Client: What is the target, and where does the binder sit?

Consultant: It is a PilZ domain-containing protein from Desulfobotulus, possibly just one domain of it. The site spans several strands and their neighboring loops. Every structure and binding effect I describe is a computed prediction, not a measurement.

Client: Here is the target sequence: MIRENRKWPRVYFSAKDEVAGEIRIKEELIFSARVLNISEGGLALSLETEPETSFKRGDRFQLKALKGKEMLVLTAPAVMEVRWVTVYEGFKKTGLGCAFLYMIPPDRNRIRRFMEKC

The starting design is a 64-residue minibinder: MRVFVQEEGKEPLEVFLNENNVVTDMDDEDLEGMIQYFIKLVLELKDITVLFNGRPARIWVEED

How do they meet?

Consultant: The binder's first helix lies across the target's W84, T86 and Y88, while its second strand pairs with the target's backbone around V87. The target's K7, R57 and R83 add positive charge.

Client: That design is the current lead, then. In what direction, if any, would the replacement D30E move predicted binding?

Consultant: It stays about level. D30, in the binder's helix, forms salt bridges with the target's R57 and R83 and rests against R83 and W84. The longer glutamate keeps that packing and the R57 bridge, though the R83 bridge goes, as does the contact between binder Y37 and target W84. Keeping the negative charge may be enough. The lead is unchanged.

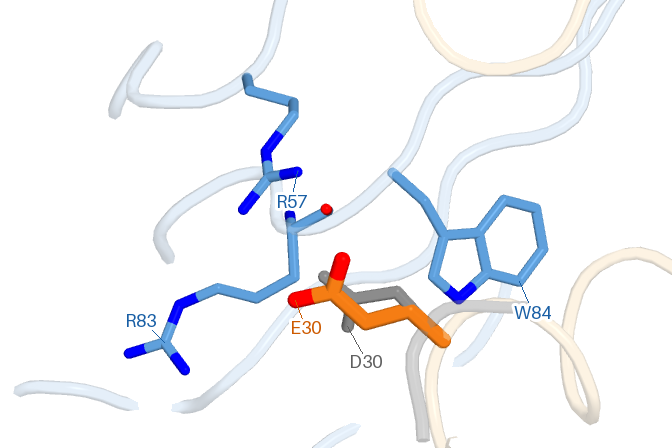
D30E near target R57, R83 and W84, with the old side chain gray, the new one orange and target residues blue. Throughout, dashed lines are the polar contacts of just the one model drawn; only those that persist from model to model count as bonds in the text.

Client: Is the Q36K design predicted to bind worse than the current lead?

Consultant: Yes, worse. Q36, also in the helix, leans on the target's Y12. The lysine variant has no reliable modelled arrangement, so its contacts are unknown. A positive charge may be unwelcome near the target's R10.

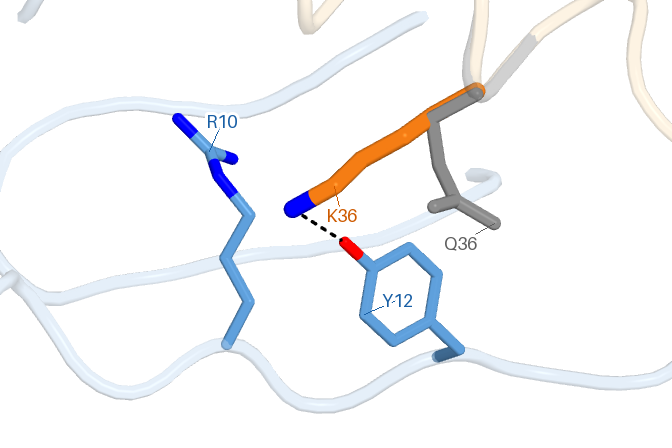
Q36K with target R10 and Y12.

Client: Where does N53E land relative to the current lead?

Consultant: Below it, by prediction. N53, in the loop after the binder's second strand, touches the target's R57 and W84 and hydrogen-bonds to the V85 backbone through both backbone and side chain. The variant's placement is uncertain, but glutamate is longer and lacks the amide's hydrogen-bond donor, which probably matters here.

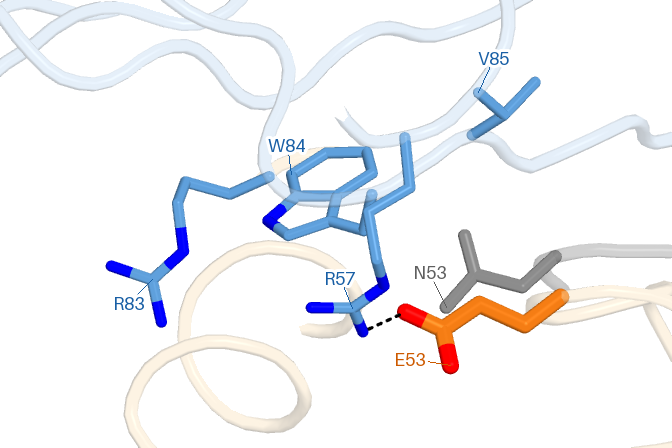
N53E with target R57, R83, W84 and V85.

Client: Which way would D30K move binding?

Consultant: Sharply downward in the prediction, with no dependable binding geometry. Lysine puts a positive charge where aspartate pairs with the target's R57 and R83, so attraction likely becomes repulsion.

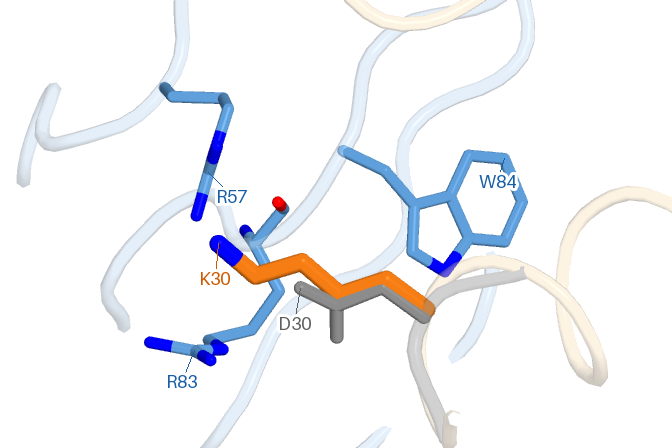
D30K, laid onto the earlier design's pose, with target R57, R83 and W84.

Client: Is Q36L expected to be worse than the current lead?

Consultant: No, they're comparable, and the lead stays. Leucine rests on the target's Y12 as glutamine does, although binder M34 loses touch with target W84. The position seems to accept an uncharged side chain whether or not it is polar.

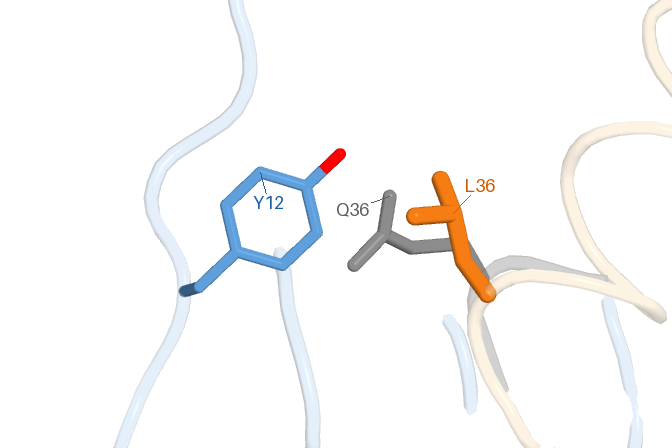
Q36L with target Y12.

Client: Where does V50T land?

Consultant: Its predicted binding falls below the lead's. V50, on the binder's second strand, nestles against the target's Y88. Threonine has a similar shape but trades a methyl for a hydroxyl. The variant cannot be placed with confidence, so I can only infer that this contact prefers a nonpolar group.

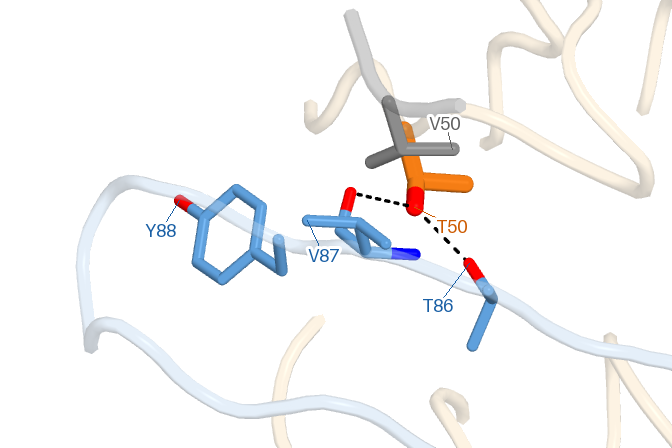
V50T with target T86, V87 and Y88.

Client: In what direction does G33A move things?

Consultant: Downward, as computed. G33 in the binder's helix only grazes the target's W84, and the alanine design has no trustworthy pose. Alanine usually suits a helix, but here even a methyl may crowd the tryptophan.

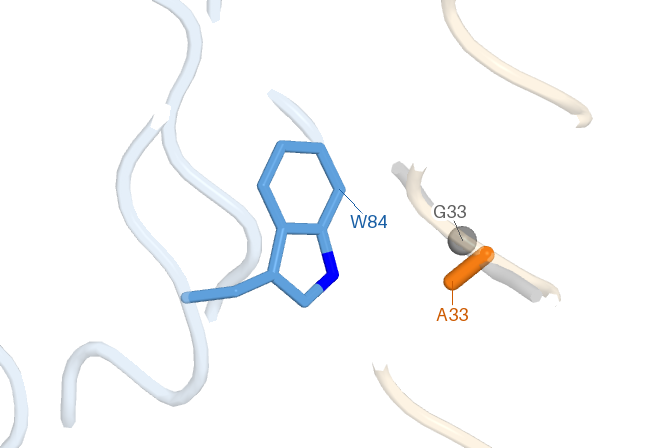
G33A with target W84.

Client: Is N53A worse than the current lead?

Consultant: Yes, it is predicted to be far worse, and how it would sit is unclear. Alanine can still offer a backbone hydrogen bond, but cannot make the side-chain bond to the target's V85 and has little to lay against R57 and W84. That suggests the asparagine side chain itself matters.

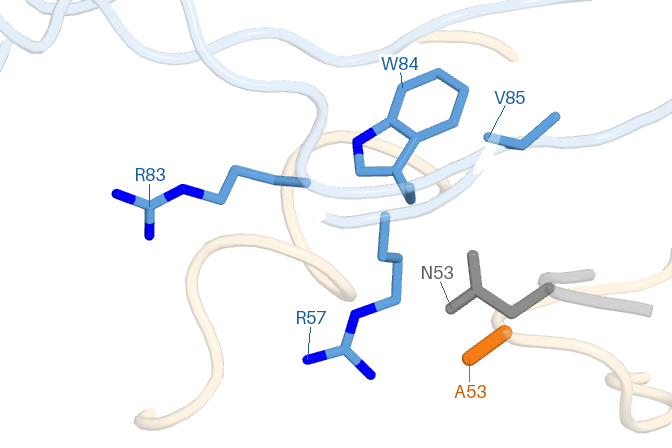
N53A with target R57, R83, W84 and V85.

Client: Where does F52K fall against the lead?

Consultant: Far below it in predicted binding. F52, on the binder's second strand, sets its ring against the target's W84. No convincing complex emerges with lysine, whose flexible, charged chain is presumably a poor substitute for a broad hydrophobic face.

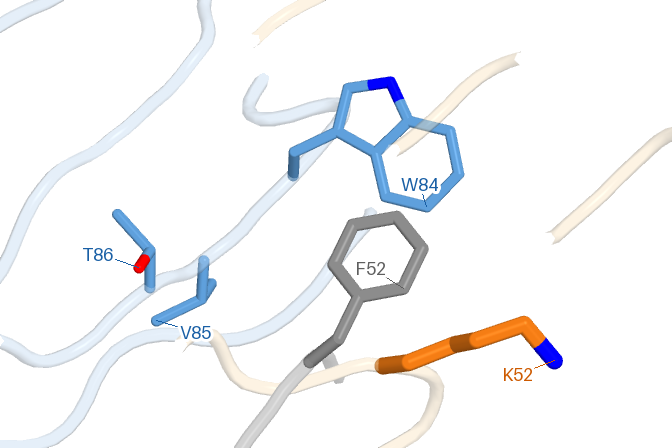
F52K with target W84, V85 and T86.

Client: Which way would N53Y take binding?

Consultant: Steeply downward, the prediction says, again without a well-defined pose. A bulky ring probably cannot reproduce asparagine's short reach to the target's V85 backbone. Acidic, small and aromatic replacements all fall short, which points to a need for that compact amide.

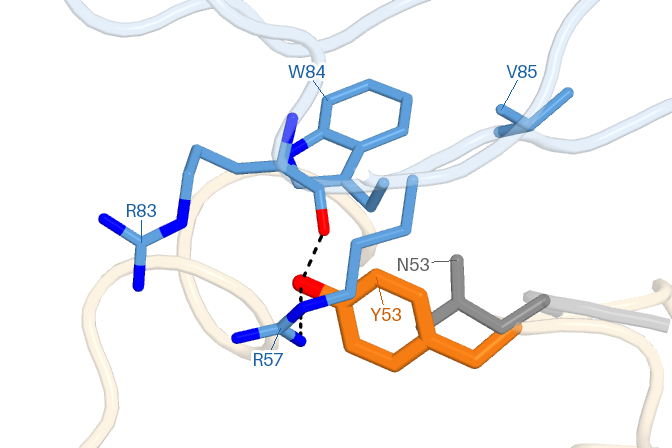
N53Y with target R57, R83, W84 and V85.

Client: Is the D25G design worse than the current lead?

Consultant: No, it is predicted to be far better, and it becomes the lead. D25, in a binder loop before the helix, forms a salt bridge with the target's K7, whereas glycine makes no lasting target contact. The contacts don't explain the gain. Glycine may let the loop adopt a more comfortable shape, but that is conjecture.

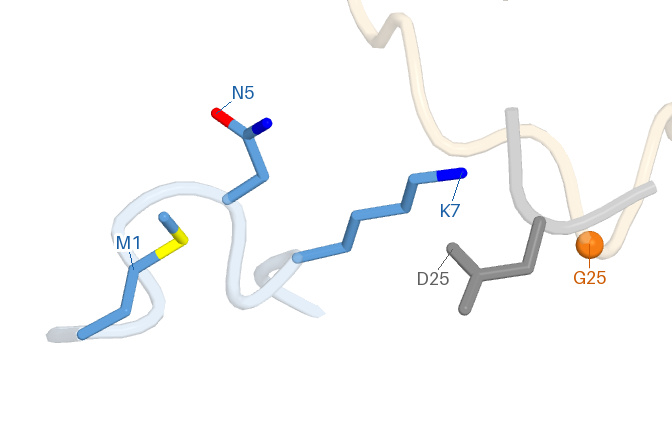
D25G with target M1, N5 and K7.

Client: With G25 carried forward, where does D30I land?

Consultant: Far below the new lead, as modelled. In that lead, D30 bridges to the target's R83, lies against R83 and W84, and hydrogen-bonds to W84 through its backbone. The isoleucine variant's position is unresolved. It offers bulk but no charge, and since only glutamate holds level here, an acid appears to be what counts.

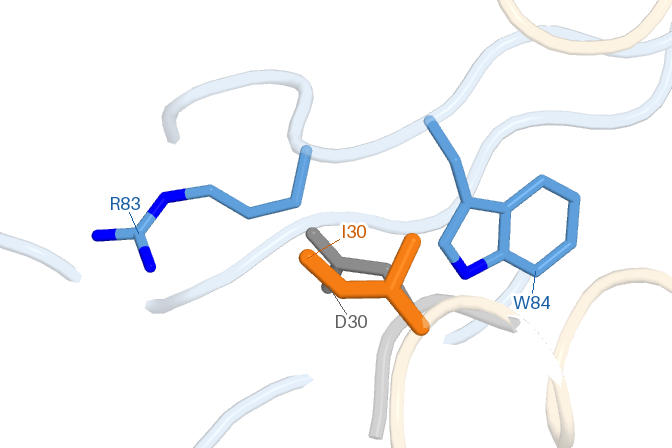
D30I with target R83 and W84.

Client: In what direction would E29Y move binding?

Consultant: Downward, by prediction. E29, in the binder's helix, touches the target's N5 in the current lead. Tyrosine instead contacts K7, W8 and R10 and hydrogen-bonds to S39 and the W8 backbone, while its own backbone bonds to R10. Binder E32 also gains a salt bridge with target R10. These additions don't account for the decline, though losing an acid beside such a basic stretch might.

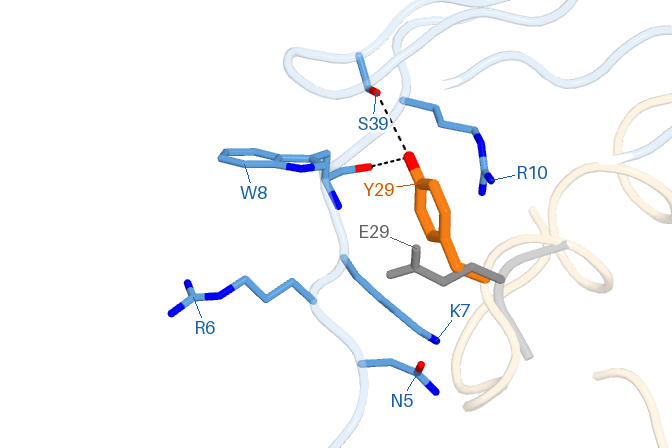
E29Y with target N5, R6, K7, W8, R10 and S39.

Client: Is F52H worse than the current lead?

Consultant: Yes, far worse in the computed comparison, with no credible placement. Histidine keeps a ring where phenylalanine meets the target's W84, but a smaller, more polar one. Taken with lysine, it suggests that this position needs a large nonpolar surface.

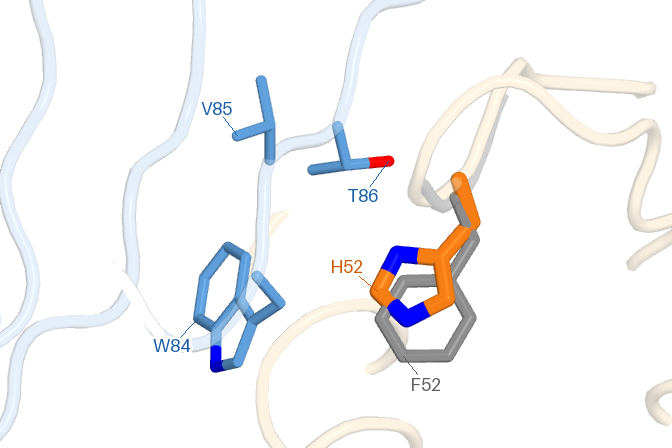
F52H with target W84, V85 and T86.

Client: Where does L45K land?

Consultant: Above the lead in predicted binding, so it takes over. L45, in the binder's helix, rests against the target's Y88, and lysine does too, while binder L51 gains a contact with target V87. Lysine's hydrocarbon stem may preserve the packing while its charged tip faces water, though the cause of the gain is uncertain.

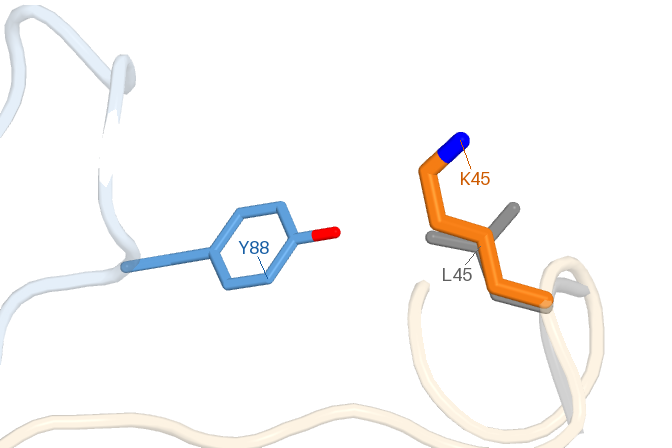
L45K with target Y88.

Client: The lead now has G25 and K45. Which way, if any, does T49Y move it?

Consultant: Neither way; predicted binding stays about put, and T49 is kept. This position on the binder's second strand only brushes the target's Y88, whether it holds threonine or tyrosine. The added ring apparently finds little to engage.

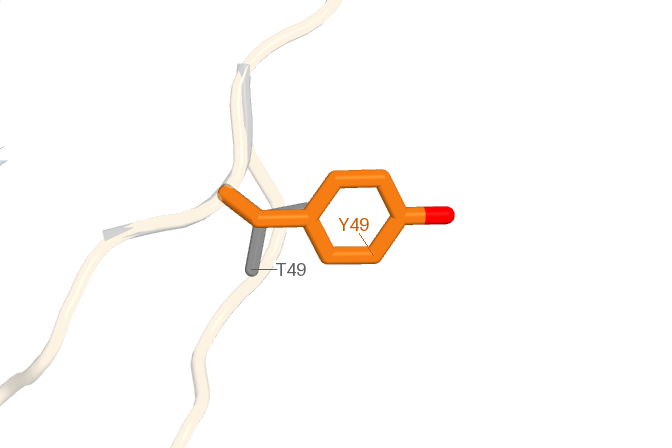
T49Y, with no target residue close enough to be drawn.

Client: Is Q36E worse than the current lead?

Consultant: Yes, it is expected to bind less well. Glutamate keeps glutamine's contact with the target's Y12, adds a hydrogen bond to it, and bridges to R6 and R10. Binder V23 gains a hydrogen bond to target R6, and binder G25 and D27 to target N5. However, binder F38 and L51 both lose contact with target V87, so the new bonds may come at the expense of the fit along that strand. With lysine also worse and leucine level, position 36 seems to prefer no charge.

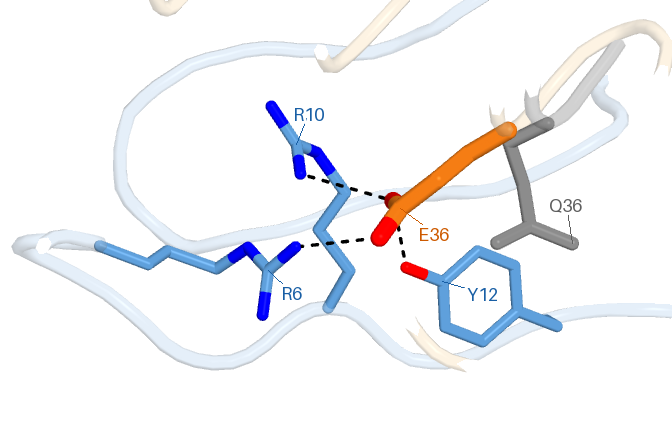
Q36E with target R6, R10 and Y12.

Client: Where does F38H land relative to the current lead?

Consultant: Above it, by prediction, and it becomes the lead. F38, in the binder's helix, lies against the target's T86, V87 and Y88. Histidine keeps only the T86 contact but adds a hydrogen bond to it, and binder L51 loses its packing with target V87. A polar partner for the threonine plausibly outweighs the lost packing.

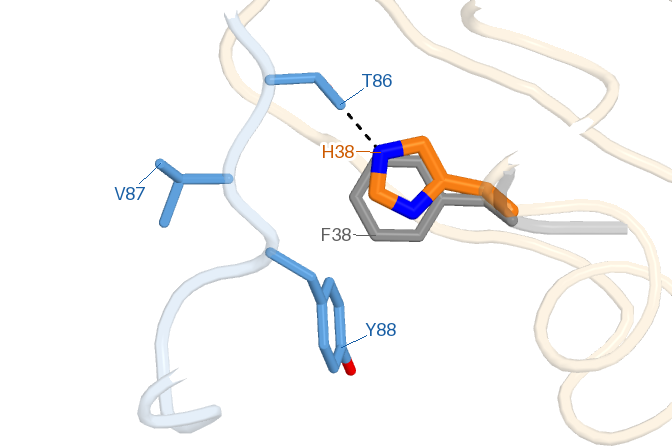
F38H with target T86, V87 and Y88.

Client: Which design is best overall?

Consultant: The one carrying D25G, L45K and F38H. It is predicted to bind far better than the start, with a confidently modelled interface. Its sequence is: MRVFVQEEGKEPLEVFLNENNVVTGMDDEDLEGMIQYHIKLVLEKKDITVLFNGRPARIWVEED

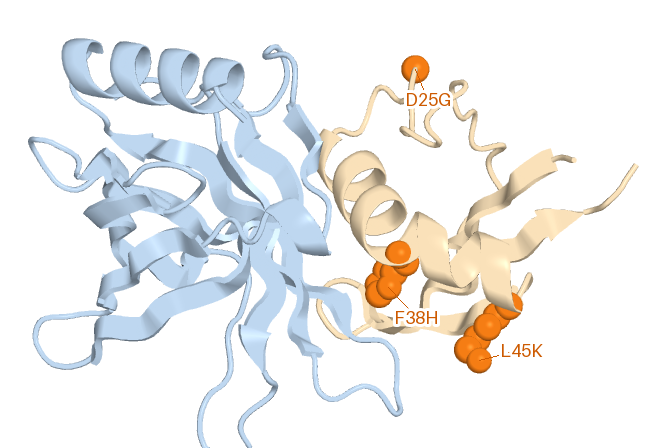
The whole final complex, with the target pale blue, the binder pale orange and side chains that differ from the start as orange spheres.

Client: So what does this target want from a binder?

Consultant: The predictions favor a binder built around the target's stretch from R83 to Y88. On the binder, that means an acid at 30 near R83, glycine at 33 and phenylalanine at 52 beside W84, and asparagine at 53 bonding to the V85 backbone. They favor histidine at 38 for T86, and valine at 50 and lysine at 45 against Y88. Glycine is preferred to aspartate at loop position 25, and an uncharged residue at 36 suits the target's Y12.

Other binder contacts are never varied, so their preferences are unknown. Y37 covers the target's L36, S46, W84, T86 and G95, L41 meets Y88 and F91, and L51 pairs backbones with V87.

The predictions argue against lysine or isoleucine at 30, either charge at 36, added bulk at 33, polar replacements at 50 or 52, and giving up N53. They also discourage chasing contacts near the target's N-terminus: E29Y and Q36E add them yet fall behind, while D25G surrenders a salt bridge there and brings the largest predicted gain.